# Nanobody designs against a Roadblock/LAMTOR2 domain-containing protein from Candidatus Thorarchaeota

Target sequence: MDATIDNEWRMLYANNPKIQAFAVLKDGEVIWVTENFHGLVDSASDLAEATTSMREKIEINSVAYKRVASSPETLIATADNNQGHLLMALVEGSIWVVAWATHDSIPELTVLDLSKTAVQLIHRL

Starting nanobody (the binder, numbered sequentially along its chain): QVQLQESGGGLVQAGGSLRLSCAASGSLSRIFFMGWYRQAPGKQREFVAISMGSGTFYAGSVKGRFTISRDNAKNTVYLQMNSLEPEDTAVYYCNVFTTKGDYWGQGTQVTVSA

A model of the two together, with the target as the first chain:
Amino acid sequence: MDATIDNEWRMLYANNPKIQAFAVLKDGEVIWVTENFHGLVDSASDLAEATTSMREKIEINSVAYKRVASSPETLIATADNNQGHLLMALVEGSIWVVAWATHDSIPELTVLDLSKTAVQLIHRL
Amino acid sequence: QVQLQESGGGLVQAGGSLRLSCAASGSLSRIFFMGWYRQAPGKQREFVAISMGSGTFYAGSVKGRFTISRDNAKNTVYLQMNSLEPEDTAVYYCNVFTTKGDYWGQGTQVTVSA
Repeated sequence: MDATIDNEWRMLYANNPKIQAFAVLKDGEVIWVTENFHGLVDSASDLAEATTSMREKIEINSVAYKRVASSPETLIATADNNQGHLLMALVEGSIWVVAWATHDSIPELTVLDLSKTAVQLIHRL
Repeated sequence: QVQLQESGGGLVQAGGSLRLSCAASGSLSRIFFMGWYRQAPGKQREFVAISMGSGTFYAGSVKGRFTISRDNAKNTVYLQMNSLEPEDTAVYYCNVFTTKGDYWGQGTQVTVSA
């Protein structure tokens, strides 16, 4: 499981290096996270709730991200002051991948890359 | 393997409309995303639009003018292109994403004259 996630993360980063942090949530809990994204652990339940709510703001590590777009399978939120983008994509059921990307990334293309990674993890977690 | 058949390209005057179609057939794995990319002469292939389950995404340059739609029963994706401009001139490629990866069509030429 961890090696599978690690391999998919490495492929995602190789394809889009503006994505600089990555995590996997299951049932509102972090089950895998990059070293630079441990601050997500304290916000994991809030992130899981954001996938089913229409909350406009999501806070991680005292950074507020404004919801820009969402669907049943994706979430895009952007922080002010060039503090980047928070992106989520559904794997299946209660399992989501979460990423952070630099402010100069294009969020729609970034969430597409993340969504492809999510599809590759279906039935593998 | 998956085979993709695009249709609907052609020559149109600026301000006009075209509708592209792409049908997927063959040994189909589960299809997750269907979409459109384009490549103008001397340029890199660029994203146009994609349908991902219930969500859709568009390149900024086409948002509001182009509409992607999908018929899952026919494994077919459409691109309605309105208010066409000369900079939309390109070969348009159908793209399908499955658990086996990306598949690409042969492309259909769209030419928008001034």

All structures and binding outcomes described here were computed by a predictive model rather than measured.

## Design 1: I to P at position 50, G to D at position 55, D to G at position 102

The predicted effect of these substitutions was a much looser hold than that of the starting binder, which remained the template, or best design so far. No reliable pose emerged. In the template, binder I50 lay against L112 on the target's helix, and binder D102 formed a salt bridge with target K116. Glycine could not keep that bridge, proline may have distorted the backbone, and aspartate may have been repelled by nearby target E73.

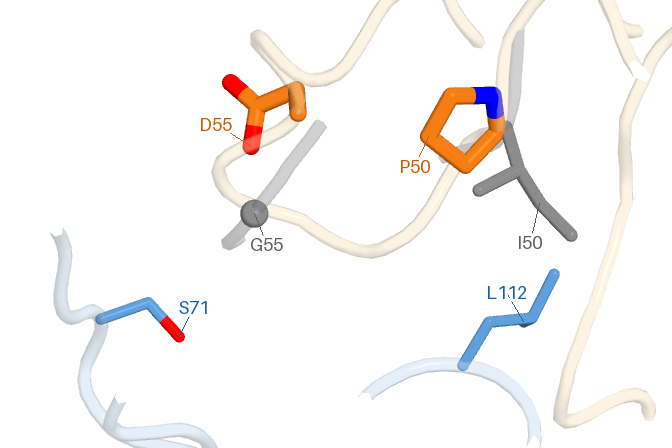
G to D at position 55 and I to P at position 50, overlaid on the template's pose near target S71 and L112, with old side chains gray, new ones orange and target residues blue. These views use one predicted model apiece and draw its polar contacts as dashes; the description keeps to bonds found in a majority of the models.

## Design 2: F to Y at position 33, I to R at position 50, S to K at position 54

Given these changes in CDR1 and CDR2, the model expected greatly diminished binding, and the template stood. The complex could not be placed with confidence. Binder F33 had covered target L112, S115, K116 and V119, while binder S54 hydrogen-bonded to target E73. Bringing a hydroxyl and a charge to the greasy surface around target L112 was plausibly costly.

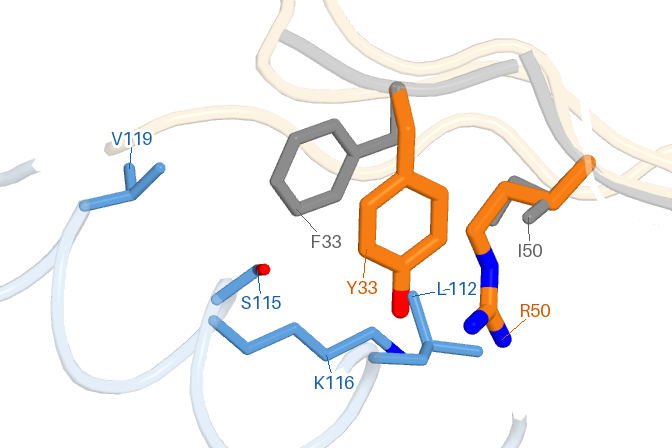
F to Y at position 33 and I to R at position 50, overlaid on the template's pose beside target L112, S115, K116 and V119.

## Design 3: F to Y at position 32, M to Y at position 52, T to R at position 99

With these substitutions, one in each CDR, predicted binding went up, and the design became the template. Binder Y32 kept the old ring's contacts with target V119 and I122. Binder Y52 met target E73, T74 and S115, whereas methionine had touched L112. Binder T99 had only grazed target Q120, but the longer R99 hydrogen-bonded to the target backbone at V119 and I122, and its own backbone bonded to Q120. These additions apparently outweighed binder F57 losing touch with target E108.

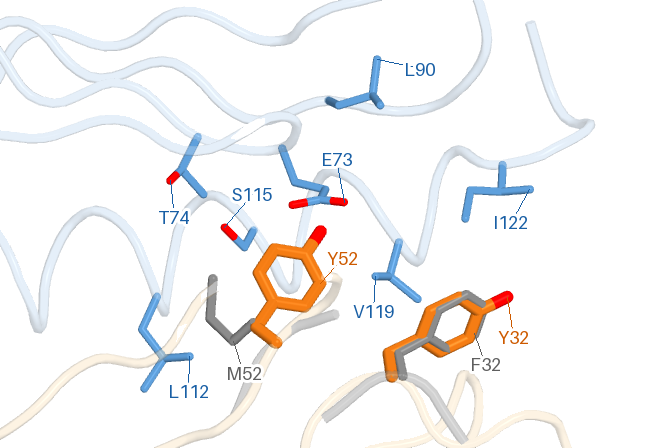
M to Y at position 52 and F to Y at position 32, with target E73, T74, S115, V119 and I122.

## Design 4: Y to N at position 32, F to Y at position 33, Y to F at position 52

The modelled hold after these changes was far looser, so design 3 remained the template. No dependable pose was found. Asparagine offered less surface than binder Y32 had laid against target V119 and I122, and phenylalanine removed a hydroxyl near target E73 and T74. Tyrosine at binder position 33 had now twice accompanied a lost pose, suggesting a poor fit against the helix, though it was never tested alone.

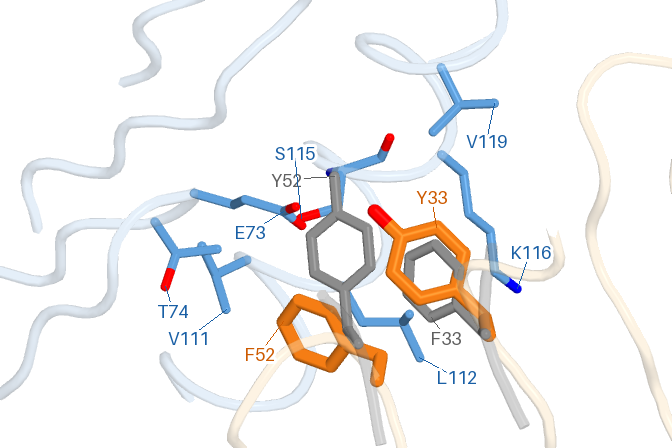
F to Y at position 33 and Y to F at position 52, with target E73, T74, L112, S115 and K116.

## Design 5: Y to N at position 32, I to G at position 50, F to L at position 97

For this combination the model expected sharply diminished binding, and the template was kept. The pose was again uncertain. Each substitution shrank a binder side chain that had contacted the target: Y32 at V119 and I122, I50 at L112, and F97 at K116 and V119. Too little nonpolar surface may have remained to seat the helix.

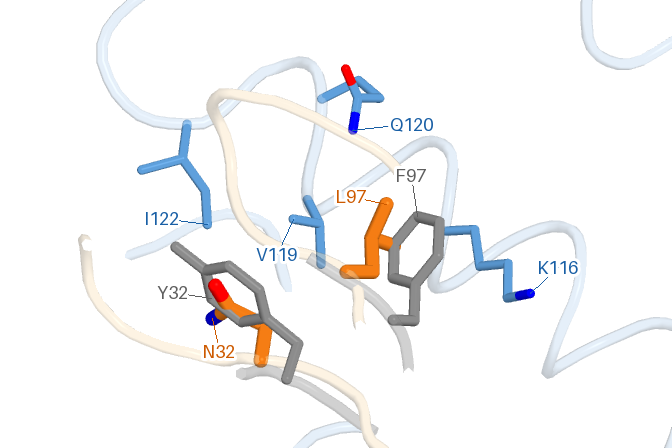
F to L at position 97 and Y to N at position 32, with target K116, V119, Q120 and I122.

## Design 6: Y to R at position 32, F to M at position 33, G to A at position 55

These substitutions raised predicted binding, and all were carried into the new template. Binder R32 still touched target I122 and now hydrogen-bonded to the strand backbone at V91. Flexible binder M33 kept the ring's contacts with target L112, S115 and K116 and also reached V119, while binder A55 only brushed the target.

Elsewhere, binder Y52 gained contact with target V119 and a bond to the L90 backbone, and binder Y37 bonded to target K116. Binder R99 lost its bonds to target V119 and Q120, and binder D102 lost its salt bridge, which therefore seemed dispensable.

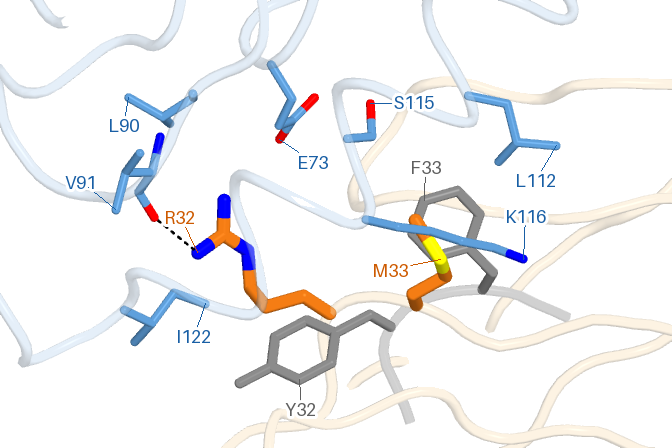
F to M at position 33 and Y to R at position 32, with target L90, V91, L112, S115, K116 and I122.

## Design 7: Y to M at position 52, F to R at position 57

This CDR2 pair was predicted to loosen the hold greatly, leaving design 6 as the template. The model settled on no clear pose. Methionine could not reproduce the bond from binder Y52 to the target L90 backbone. Arginine might have paired with target E108, but it replaced a ring that also lay on target V111 and L112, a nonpolar surface probably ill suited to charge.

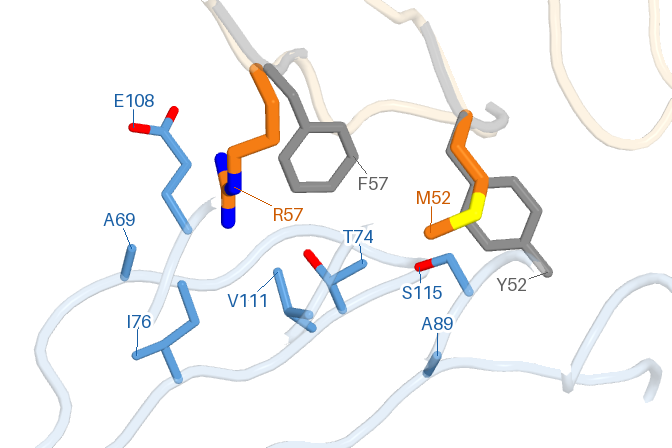
Y to M at position 52 and F to R at position 57, overlaid on the template's pose near target T74, E108, V111 and S115.

## Design 8: M to I at position 33, A to G at position 55

Given these two substitutions, the model expected diminished binding, and neither was kept. Binder I33 retained target S115, K116 and V119 but missed L112, perhaps because isoleucine branches close to the backbone and has less reach. Binder G55 no longer grazed target T74. Binder R99 regained its bond to target Q120, but binder F47, Y37 and Y52 lost contacts with target L112, K116 and V119, respectively.

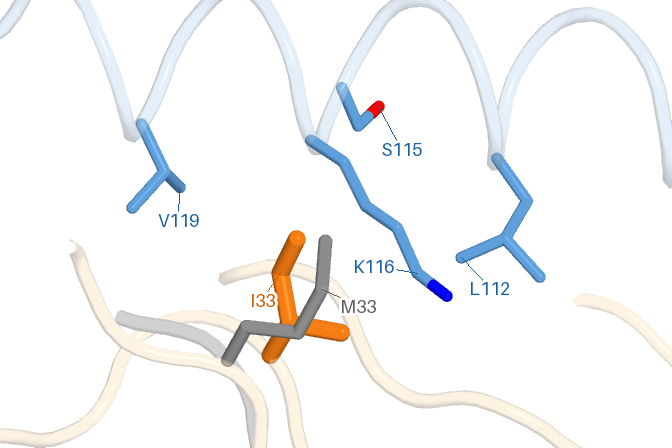
M to I at position 33, with target L112, S115, K116 and V119.

## Design 9: S to G at position 54, F to V at position 57, R to Y at position 99

Predicted binding fell far below the template's, and these changes were dropped. Binder G54 lost serine's hydrogen bonds to target E73, and the small V57 reached target E108 but not V111 or L112. Binder Y99 lay against target I122 and H123, removing arginine's charge from beside R124 but also its bond to the I122 backbone. New contacts, including a salt bridge from binder R32 to target E73, apparently did not compensate.

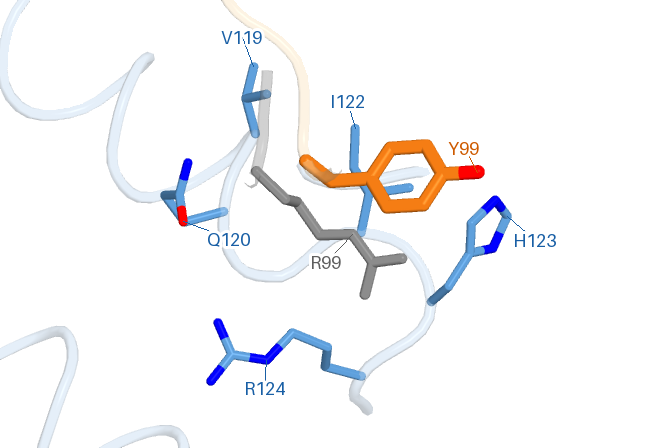
R to Y at position 99, with target Q120, I122, H123 and R124.

## Design 10: R to Y at position 30, G to S at position 53, F to L at position 97

The computed hold with these substitutions was much looser, and the template stayed. Binder Y30 met target E73 where arginine had made no lasting contact, and binder S53 skimmed target S71 and P72. Binder L97 kept target K116 and V119 and added S115. However, the pose shifted, separating binder M33 and Y37 from target K116 and binder F47 from target L112. That displacement may have cost more than the new contacts supplied.

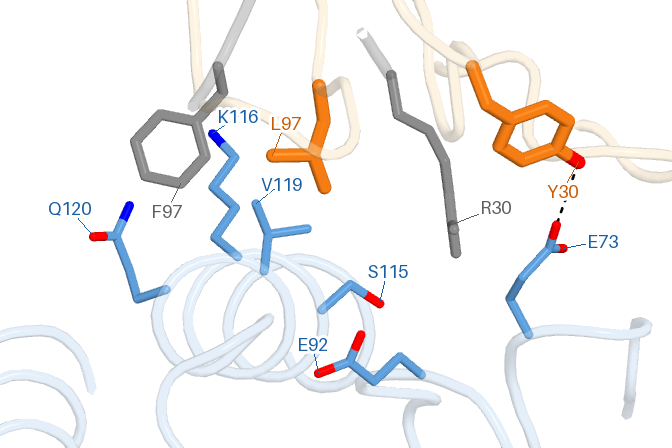
F to L at position 97 and R to Y at position 30, with target E73, S115, K116 and V119.

## Design 11: Y to F at position 52, F to H at position 57

With this exchange of rings, the model expected improved binding, and the design became the template. Binder F52 gave up the bond to the target L90 backbone but added T74, A89 and A118 to its contacts, suggesting that a plain ring fitted well between strands and helix. The same substitution had appeared in design 4, so that loss more likely arose from its companions or context. Binder H57 kept target V111 and traded E108 and L112 for a hydrogen bond to T74.

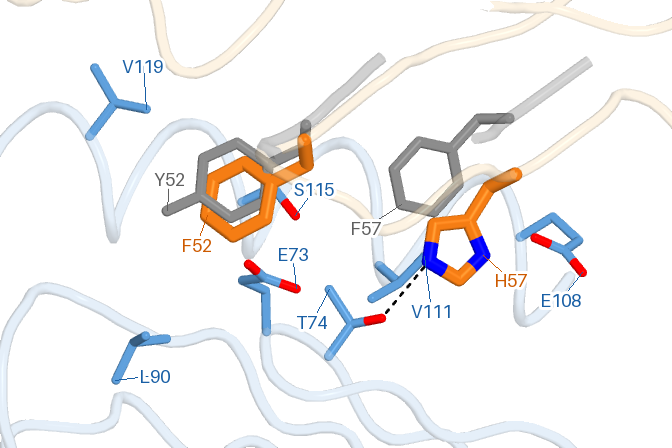
Y to F at position 52 and F to H at position 57, with target E73, T74, L90, V111, S115 and V119.

## Design 12: M to L at position 33, I to M at position 50, H to Y at position 57

These substitutions moved predicted binding up against design 11 and were carried forward as the template. Binder L33 preserved methionine's helix contacts, and binder M50 stayed on target L112. The most visible difference was binder Y57, which kept the bond to target T74 while spreading across A69, T74, I76, E108 and V111. A large ring with a polar tip plausibly suited this mixed surface, although its contribution was not isolated. Binder R32 gained contact with target I122, while binder F52 left target A89 and binder K63 lost a salt bridge to target E108.

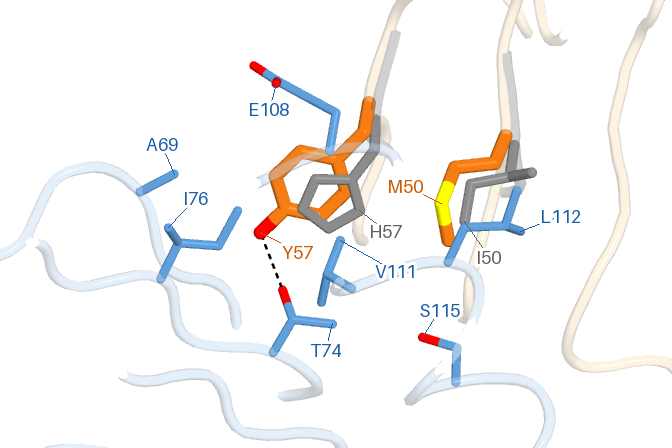
H to Y at position 57 and I to M at position 50, with target A69, T74, I76, E108, V111 and L112.

## Design 13: R to F at position 32, A to H at position 55, Y to M at position 57

The predicted effect here was a far looser hold, so design 12 remained the template. Binder F32 could not make arginine's bonds to the target L90 and V91 backbone and hardly touched V119. Binder M57 contacted only the target helix, at E108, V111 and L112, abandoning the strands. Binder H55 gained a bond to target T74, apparently too little to compensate, and binder L33 lost target L112.

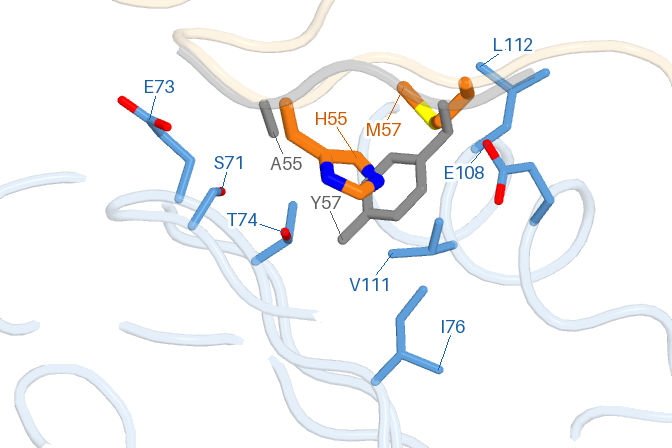
Y to M at position 57 and A to H at position 55, with target T74, I76, E108, V111 and L112.

## Design 14: F to W at position 52, Y to L at position 58, R to K at position 99

Given this set, the model expected greatly diminished binding, and the template was unchanged. Binder W52 kept target E73 and S115 but exchanged T74 for L90. Its bulk may have displaced its neighbours, since binder R32, L33 and A55 lost contacts with target L90, L112 and T74, respectively. Binder K99 kept the bond to the target I122 backbone and gained one to Q120, but covered less surface than arginine. Binder position 58 only grazed target E108 either way.

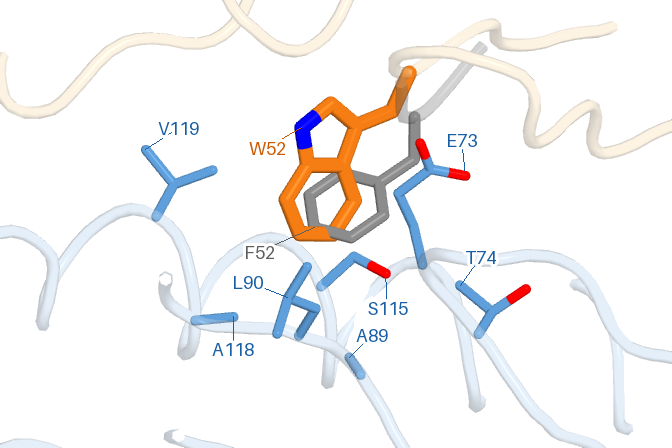
F to W at position 52, with target E73, T74, L90 and S115.

## Design 15: L to W at position 33, Y to R at position 58

This pair sent predicted binding well below the template's and was not kept. Binder W33 retained leucine's helix contacts and added a hydrogen bond to target S115. Binder R58, like tyrosine, scarcely reached target E108, and binder Y57 lost target A69. Crowding by tryptophan was possible, but the contacts did not explain so large a drop.

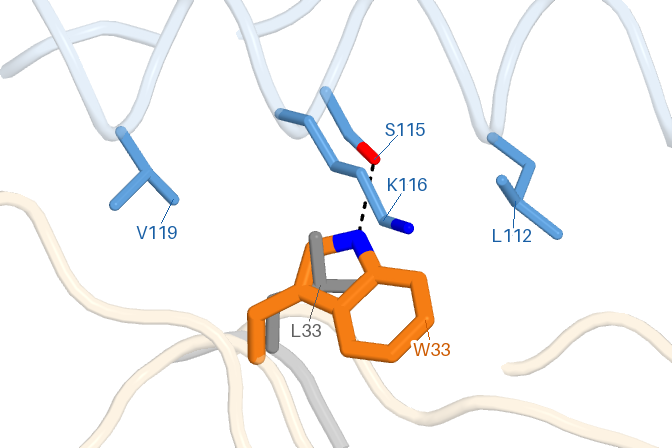
L to W at position 33, with target L112, S115, K116 and V119.

## Design 16: F to V at position 52, F to L at position 97

The modelled hold after these substitutions was much looser, and the template stood. Binder V52 kept target T74 but lost E73 and S115, while binder L97 kept target K116 but lost V119 and Q120. Binder R32, L33 and A55 also shed contacts, suggesting that the two rings had helped seat the wider interface.

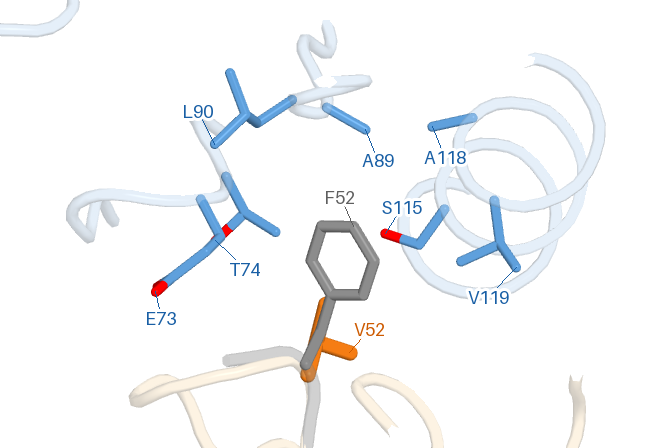
F to V at position 52, with target E73, T74 and S115.

## The final design

Design 12, which accumulated the substitutions of designs 3, 6, 11 and 12, was the best overall. It was predicted to bind far better than the starting nanobody, with a confidently modelled interface.

Final sequence: QVQLQESGGGLVQAGGSLRLSCAASGSLSRIRLMGWYRQAPGKQREFVAMSFGSATYYAGSVKGRFTISRDNAKNTVYLQMNSLEPEDTAVYYCNVFTRKGDYWGQGTQVTVSA

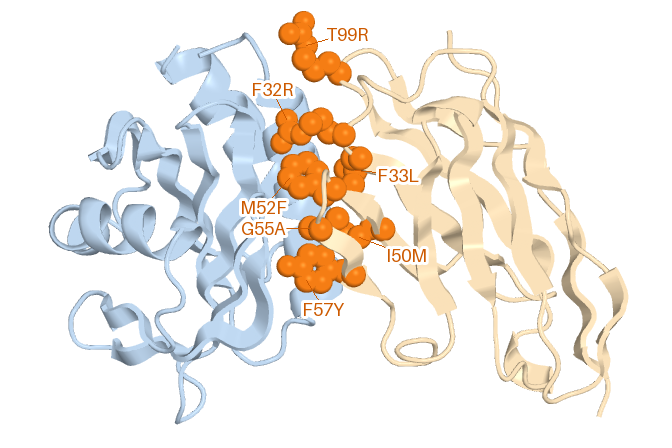
The whole final complex, with the target pale blue, the binder pale orange and side chains that differ from the start as orange spheres.

## What the target wants from a binder

The predictions favored nonpolar coverage of the target helix from L109 to V119. Binder F47 and M50 covered the L112 end, a medium-sized leucine or methionine at position 33 spanned L112 to V119, and F97 covered K116, V119 and Q120. Where helix met strands, they favored aromatic rings: phenylalanine at binder position 52 and tyrosine at 57, which both packed and bonded to target T74.

Around this core, the predictions favored hydrogen bonds from binder R32 to the target L90 and V91 backbone, from binder R99 to the target I122 backbone, and from binder S54 to target E73, with a small alanine at binder position 55.

Substitutions always came in groups, so the cautions are inferences. Predicted binding was lower in designs that put tyrosine, tryptophan or isoleucine at binder position 33, proline, glycine or arginine at 50, tryptophan at 52, or a non-aromatic residue in place of the ring at 52, 57 or 97. Overall, the predictions favored preserving the fit around target L112 over adding a hydrogen bond or salt bridge at its expense.